Mutations in a nanobody against a Bacillota mRNA interferase

The target is an mRNA interferase from Bacillota: MIVQRGEVYFADLSPVVGSEQGGVRPVLILQNDIGNRFSPTVIVAAITAQIQKAKLPTHVEIDAKRYGFDRDSVILLEQIRTLDKQRLTDKITRLDKEMMTKINQALEISLGLKDMYGQ

The starting binder is a 121-residue nanobody: ELQLVESGGGLVQAGGSLTVSCAASGSTVFIYRRGWSRQAPGKERELVAEISLEGSTNYADTVKGRFTISRDNAKNTLYLQMNSLKPEDTAMYYCAANTYSFDDPEKSTYWGQGTQVTVSG

The site spans strands and loops of the target, where nonpolar Phe10, Val24, Pro26, Ile47 and Phe69 are accompanied by charged Asp70, Arg71, Asp90 and Lys91. Numbering runs sequentially along each chain and follows no antibody scheme. All structures and outcomes here are computed, not measured. Each design makes one mutation in the working design, the best binder so far. At first that is the starting nanobody, which cannot be placed on the target with confidence.

Changing Ser101 to Thr in CDR3 lowers the binder's predicted affinity. Threonine keeps the hydroxyl and adds a methyl branch, but neither version is reliably docked, so contacts cannot explain the loss.

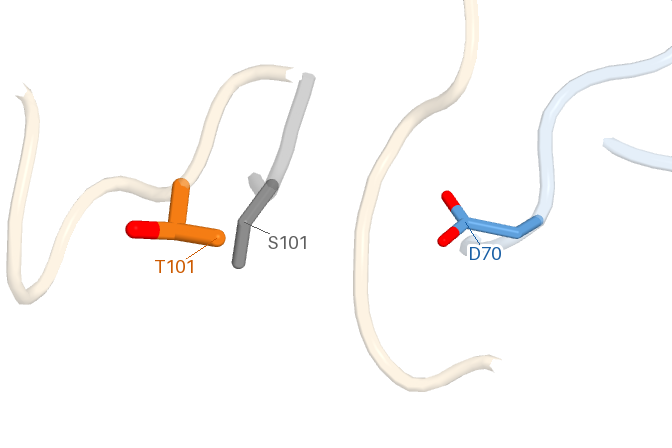
Ser101 to Thr near target Asp70, with the old side chain in gray, the new one in orange and the target in blue. Only one of the repeated predictions is pictured each time, with dashes for its possible hydrogen bonds; the discussion ignores those that don't recur across predictions.

With Glu54 changed to Asp in CDR2, the binder is expected to bind about as readily as before. The shorter acid forms a salt bridge with target Lys91, though the starting model is too uncertain to compare contacts. Glu54 stays.

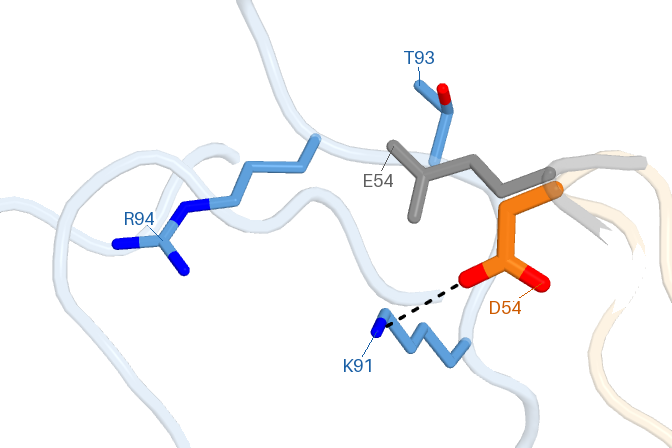
Glu54 to Asp, with target Lys91, Thr93 and Arg94.

The modelled grip of the Tyr32 to Ile variant loosens. This CDR1 mutation trades an aromatic ring and its hydroxyl for a branched aliphatic chain, and the binder's placement is unresolved with either.

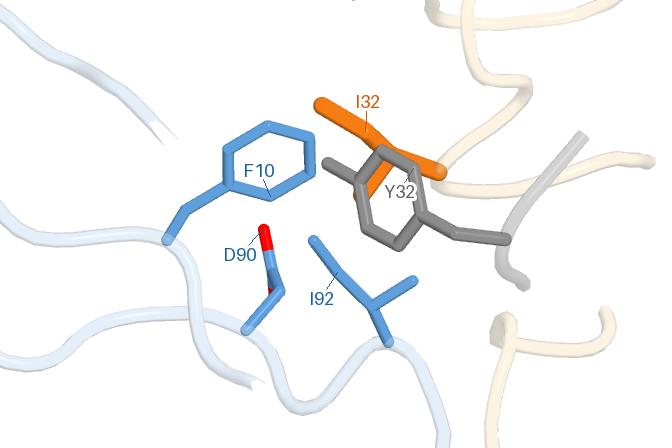
Tyr32 to Ile, with target Phe10, Asp90 and Ile92.

Next comes Tyr32 to Ala, and predicted binding is diminished. Only a methyl group remains of the side chain, and again there is no dependable interface to inspect.

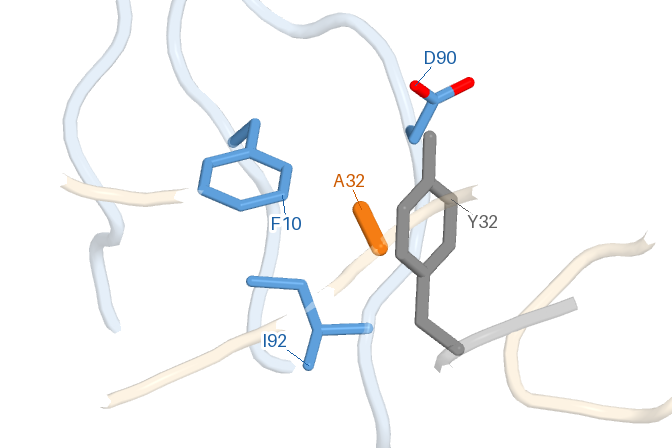
Tyr32 to Ala, with target Phe10, Asp90 and Ile92.

Mutating Phe30 to Gln, also in CDR1, lowers computed affinity. A polar amide may bury less favorably than the phenyl ring, but with both poses uncertain, that is an inference from chemistry alone.

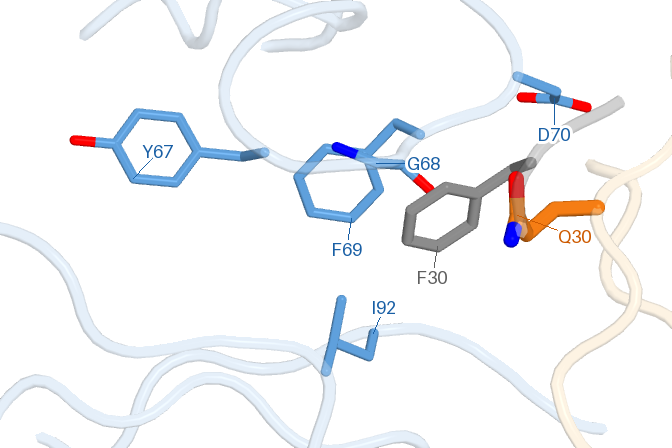
Phe30 to Gln, with target Tyr67, Gly68, Phe69, Asp70 and Ile92.

Given Tyr32 to Pro, the binder is predicted to bind less readily. Proline removes the aromatic ring and constrains the backbone, and the docking stays unsettled. Since isoleucine and alanine also fall short, the missing tyrosine is the likelier common cause.

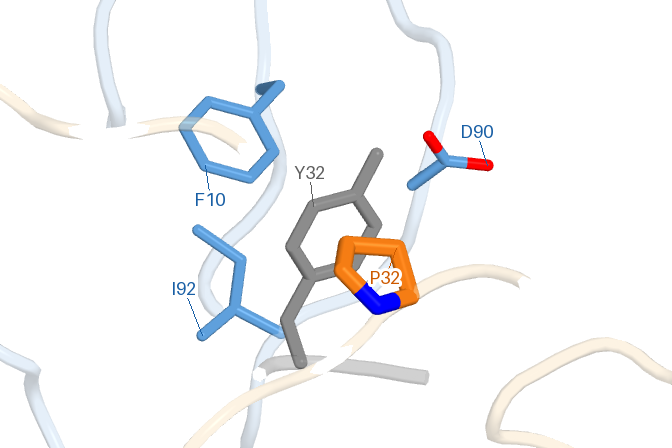
Tyr32 to Pro, with target Phe10, Asp90 and Ile92.

The predicted grip of the Ser52 to Asn variant tightens, and the binder now takes a well-defined position. In CDR2, Asn52 only grazes target Lys91, too little to explain the gain, although its amide might help shape the loop. This becomes the working design.

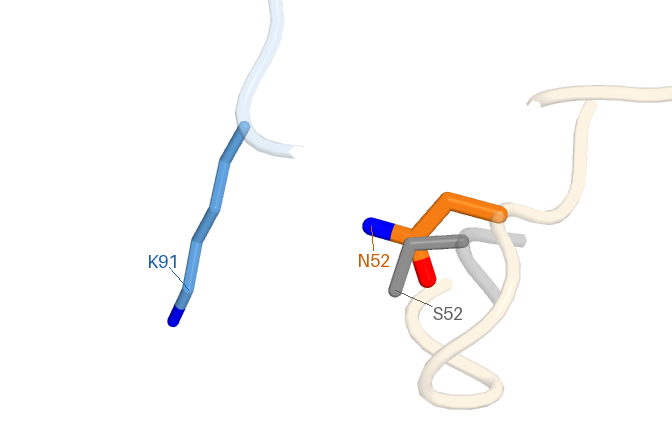
Ser52 to Asn, with target Lys91.

The next mutation is Arg33 to His in CDR1, which diminishes modelled binding. Arg33 makes a salt bridge with target Asp90, whereas the variant has no reliable placement. Histidine, shorter and mostly neutral, probably cannot sustain that pairing.

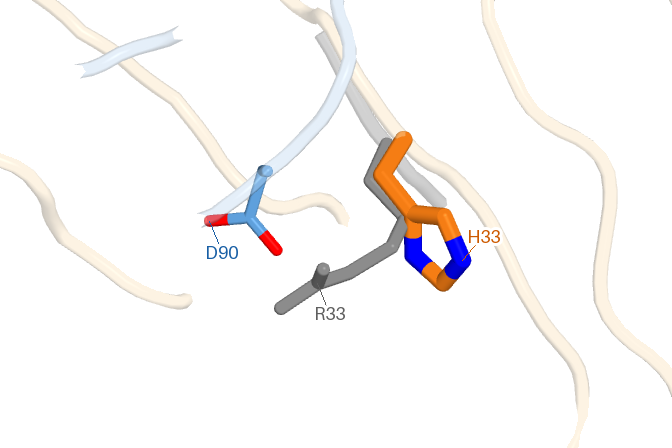
Arg33 to His, with target Asp90.

Changing Val29 to Ala in CDR1 lowers predicted affinity. Valine merely brushes target Asp70, yet trimming it leaves the pose in doubt. So faint a contact does not account for the result.

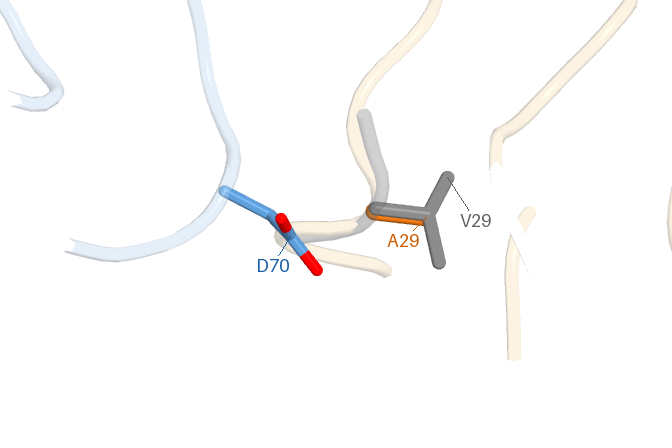
Val29 to Ala, overlaid on the working design's pose, with target Asp70.

With Glu54 changed to Asn, the binder is expected to bind far less readily. Glu54 forms a salt bridge with target Lys91 in the working design, and the neutral amide yields no convincing complex. Aspartate, similar in size to asparagine, is tolerated in the starting nanobody, which suggests that charge matters more than length here.

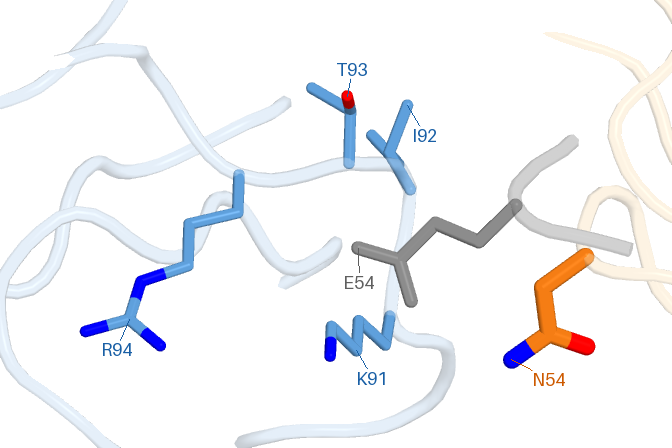
Glu54 to Asn, with target Lys91, Ile92, Thr93 and Arg94.

The computed grip of the Tyr32 to Val variant loosens sharply. In the working design the tyrosine rests against target Phe10 and Asp90, and with valine the placement becomes uncertain. A long aromatic side chain plausibly spans these residues in a way that valine, isoleucine, alanine and proline cannot.

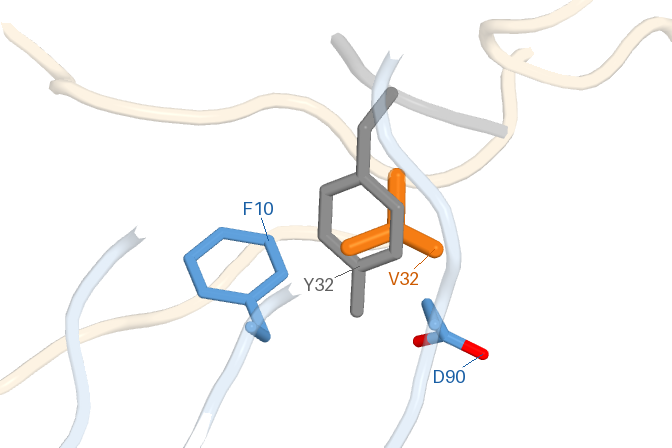
Tyr32 to Val, with target Phe10 and Asp90.

Next is Phe102 to Trp in CDR3, and predicted binding is greatly enhanced. Phenylalanine lies against target Pro26, Phe69, Arg71 and Ser73. Tryptophan keeps those partners, reaches the strand residues Ile47, Thr48 and Ala49, and hydrogen bonds to target Asp70. The larger indole appears to fill this pocket more completely, and it offers a hydrogen bond donor that a phenyl ring lacks.

Other contacts shift too. The backbone of binder Phe30 gains a hydrogen bond to target Asp70, and binder Leu53 settles against target Phe69. Packing is lost between binder Phe30 and target Gly68, and between binder Asp103 and target Arg71. Trp102 joins Asn52 in the working design.

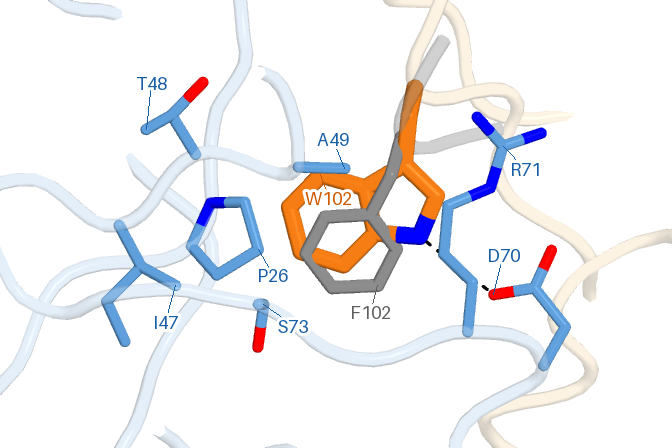
Phe102 to Trp, with target Pro26, Ile47, Thr48, Ala49, Asp70, Arg71 and Ser73.

Mutating Trp102 to Asn lowers modelled affinity steeply. The indole's broad contact with the pocket gives way to an unresolved pose. Asparagine can also donate a hydrogen bond, so the loss points to a need for aromatic bulk.

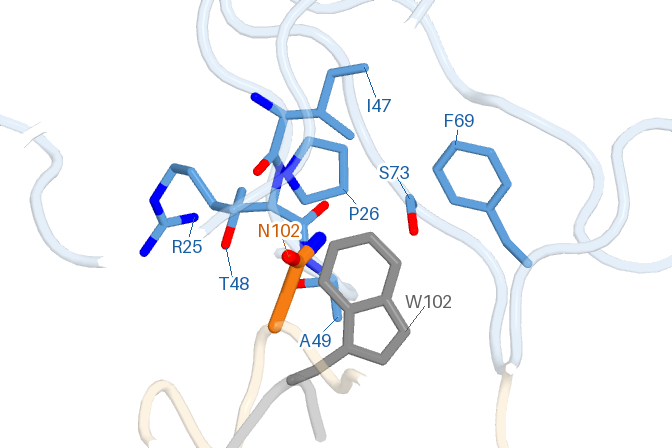
Trp102 to Asn, with target residues including Pro26, Ile47, Ala49 and Phe69.

Given Val29 to Trp, the binder is predicted to bind far less readily. Valine has only glancing contact with target Asp70, and the variant cannot be docked with confidence. As both a smaller and a larger residue do worse, valine may be the size that supports the shape of CDR1.

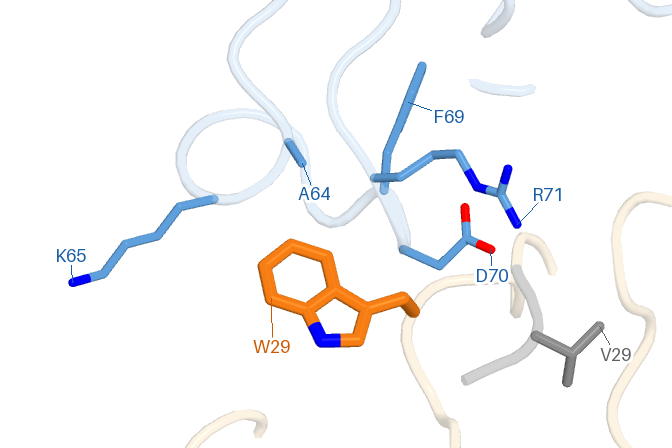
Val29 to Trp, overlaid on the working design's pose, with target Ala64, Lys65, Phe69, Asp70 and Arg71.

The modelled grip of the Tyr100 to Met variant loosens greatly. This CDR3 tyrosine sits against target Phe10, Val24 and Pro26 and hydrogen bonds to the Val24 backbone, while the variant finds no clear position. Flexible methionine lacks both the flat ring and the hydroxyl, and either could be the costly loss.

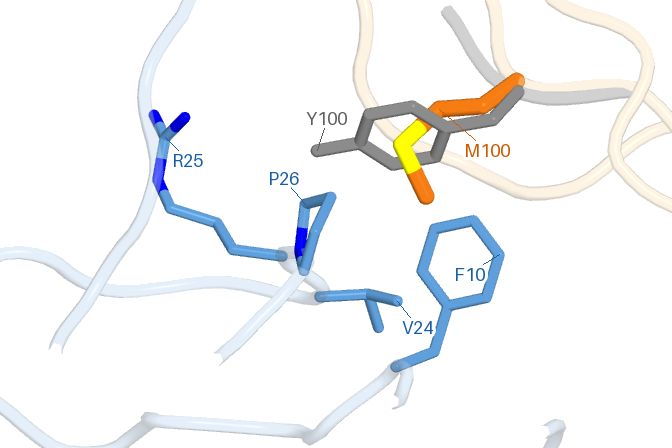
Tyr100 to Met, overlaid on the working design's pose, with target Phe10, Val24, Arg25 and Pro26.

Here the mutation is Glu54 to Leu, and computed binding is diminished. Leucine lies along target Lys91, Thr93 and Arg94, but the salt bridge to Lys91 is gone, and binder Leu53 loses its packing against target Phe69. The new contacts apparently do not repay those losses, consistent with a preference for an acid here.

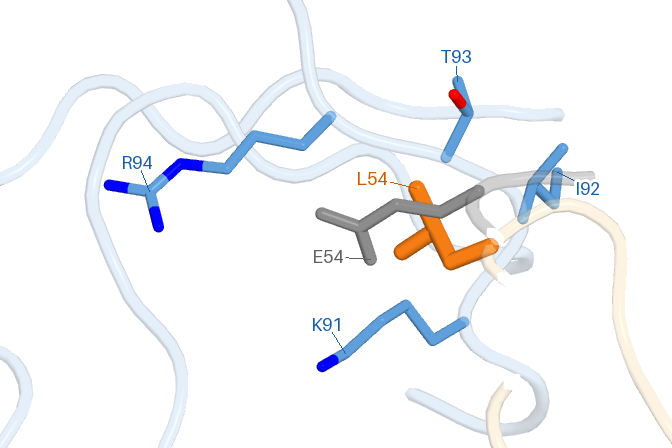
Glu54 to Leu, with target Lys91, Ile92, Thr93 and Arg94.

Changing Pro105 to Gln in CDR3 raises predicted affinity. Proline skims target Val24 and Arg25, and glutamine extends that light contact to the loop residues Gly22 and Gly23. These touches hardly explain the gain, and relief of proline's backbone constraint may contribute. Gln105 is carried forward.

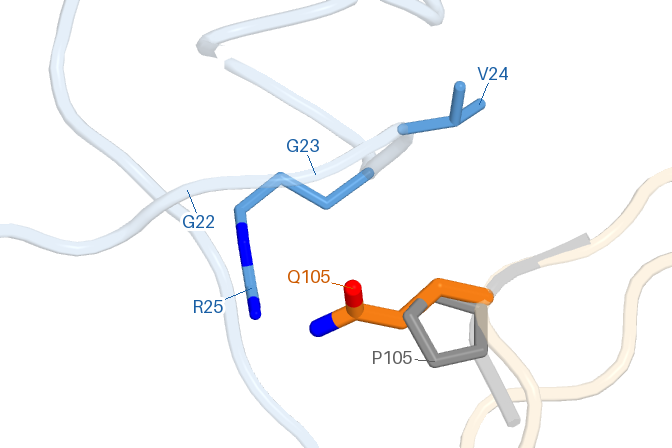
Pro105 to Gln, with target Gly22, Gly23, Val24 and Arg25.

The best design overall combines Ser52 to Asn, Phe102 to Trp and Pro105 to Gln. It is predicted to bind far better than the starting nanobody, with a confidently modelled interface.

Its sequence is: ELQLVESGGGLVQAGGSLTVSCAASGSTVFIYRRGWSRQAPGKERELVAEINLEGSTNYADTVKGRFTISRDNAKNTLYLQMNSLKPEDTAMYYCAANTYSWDDQEKSTYWGQGTQVTVSG

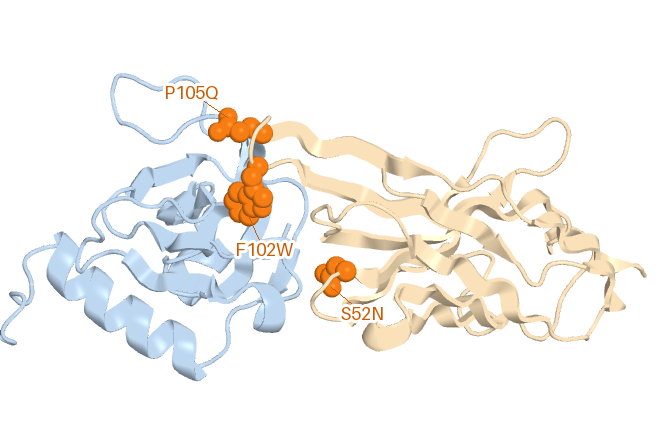
The final complex, with the target in pale blue, the binder in pale orange and the side chains of Asn52, Trp102 and Gln105 as orange spheres.

Against this target, the predictions favor aromatic packing supported by complementary charges. Binder position 102 does best with tryptophan, which reaches target Pro26, Ile47, Ala49 and Phe69 and hydrogen bonds to Asp70. Binder Tyr32 and Tyr100 both lie against target Phe10, with hydrogen bonds to Asp90 and the Val24 backbone respectively, and binder Phe30 covers target Phe69 and Asp70. An acid is favored at binder position 54, facing target Lys91, and arginine at 33, facing target Asp90. The final model also has salt bridges from binder Asp103 to target Arg71 and from binder Lys107 to target Asp90, though no mutation tests them.

Among positions with little direct contact, the predictions prefer Val29, Asn52, Ser101 and Gln105 in the binder, possibly for reasons of loop shape. They argue against replacing the interface aromatics with nonaromatic side chains, removing the charge at 33 or 54, and making residue 29 as small as alanine or as large as tryptophan.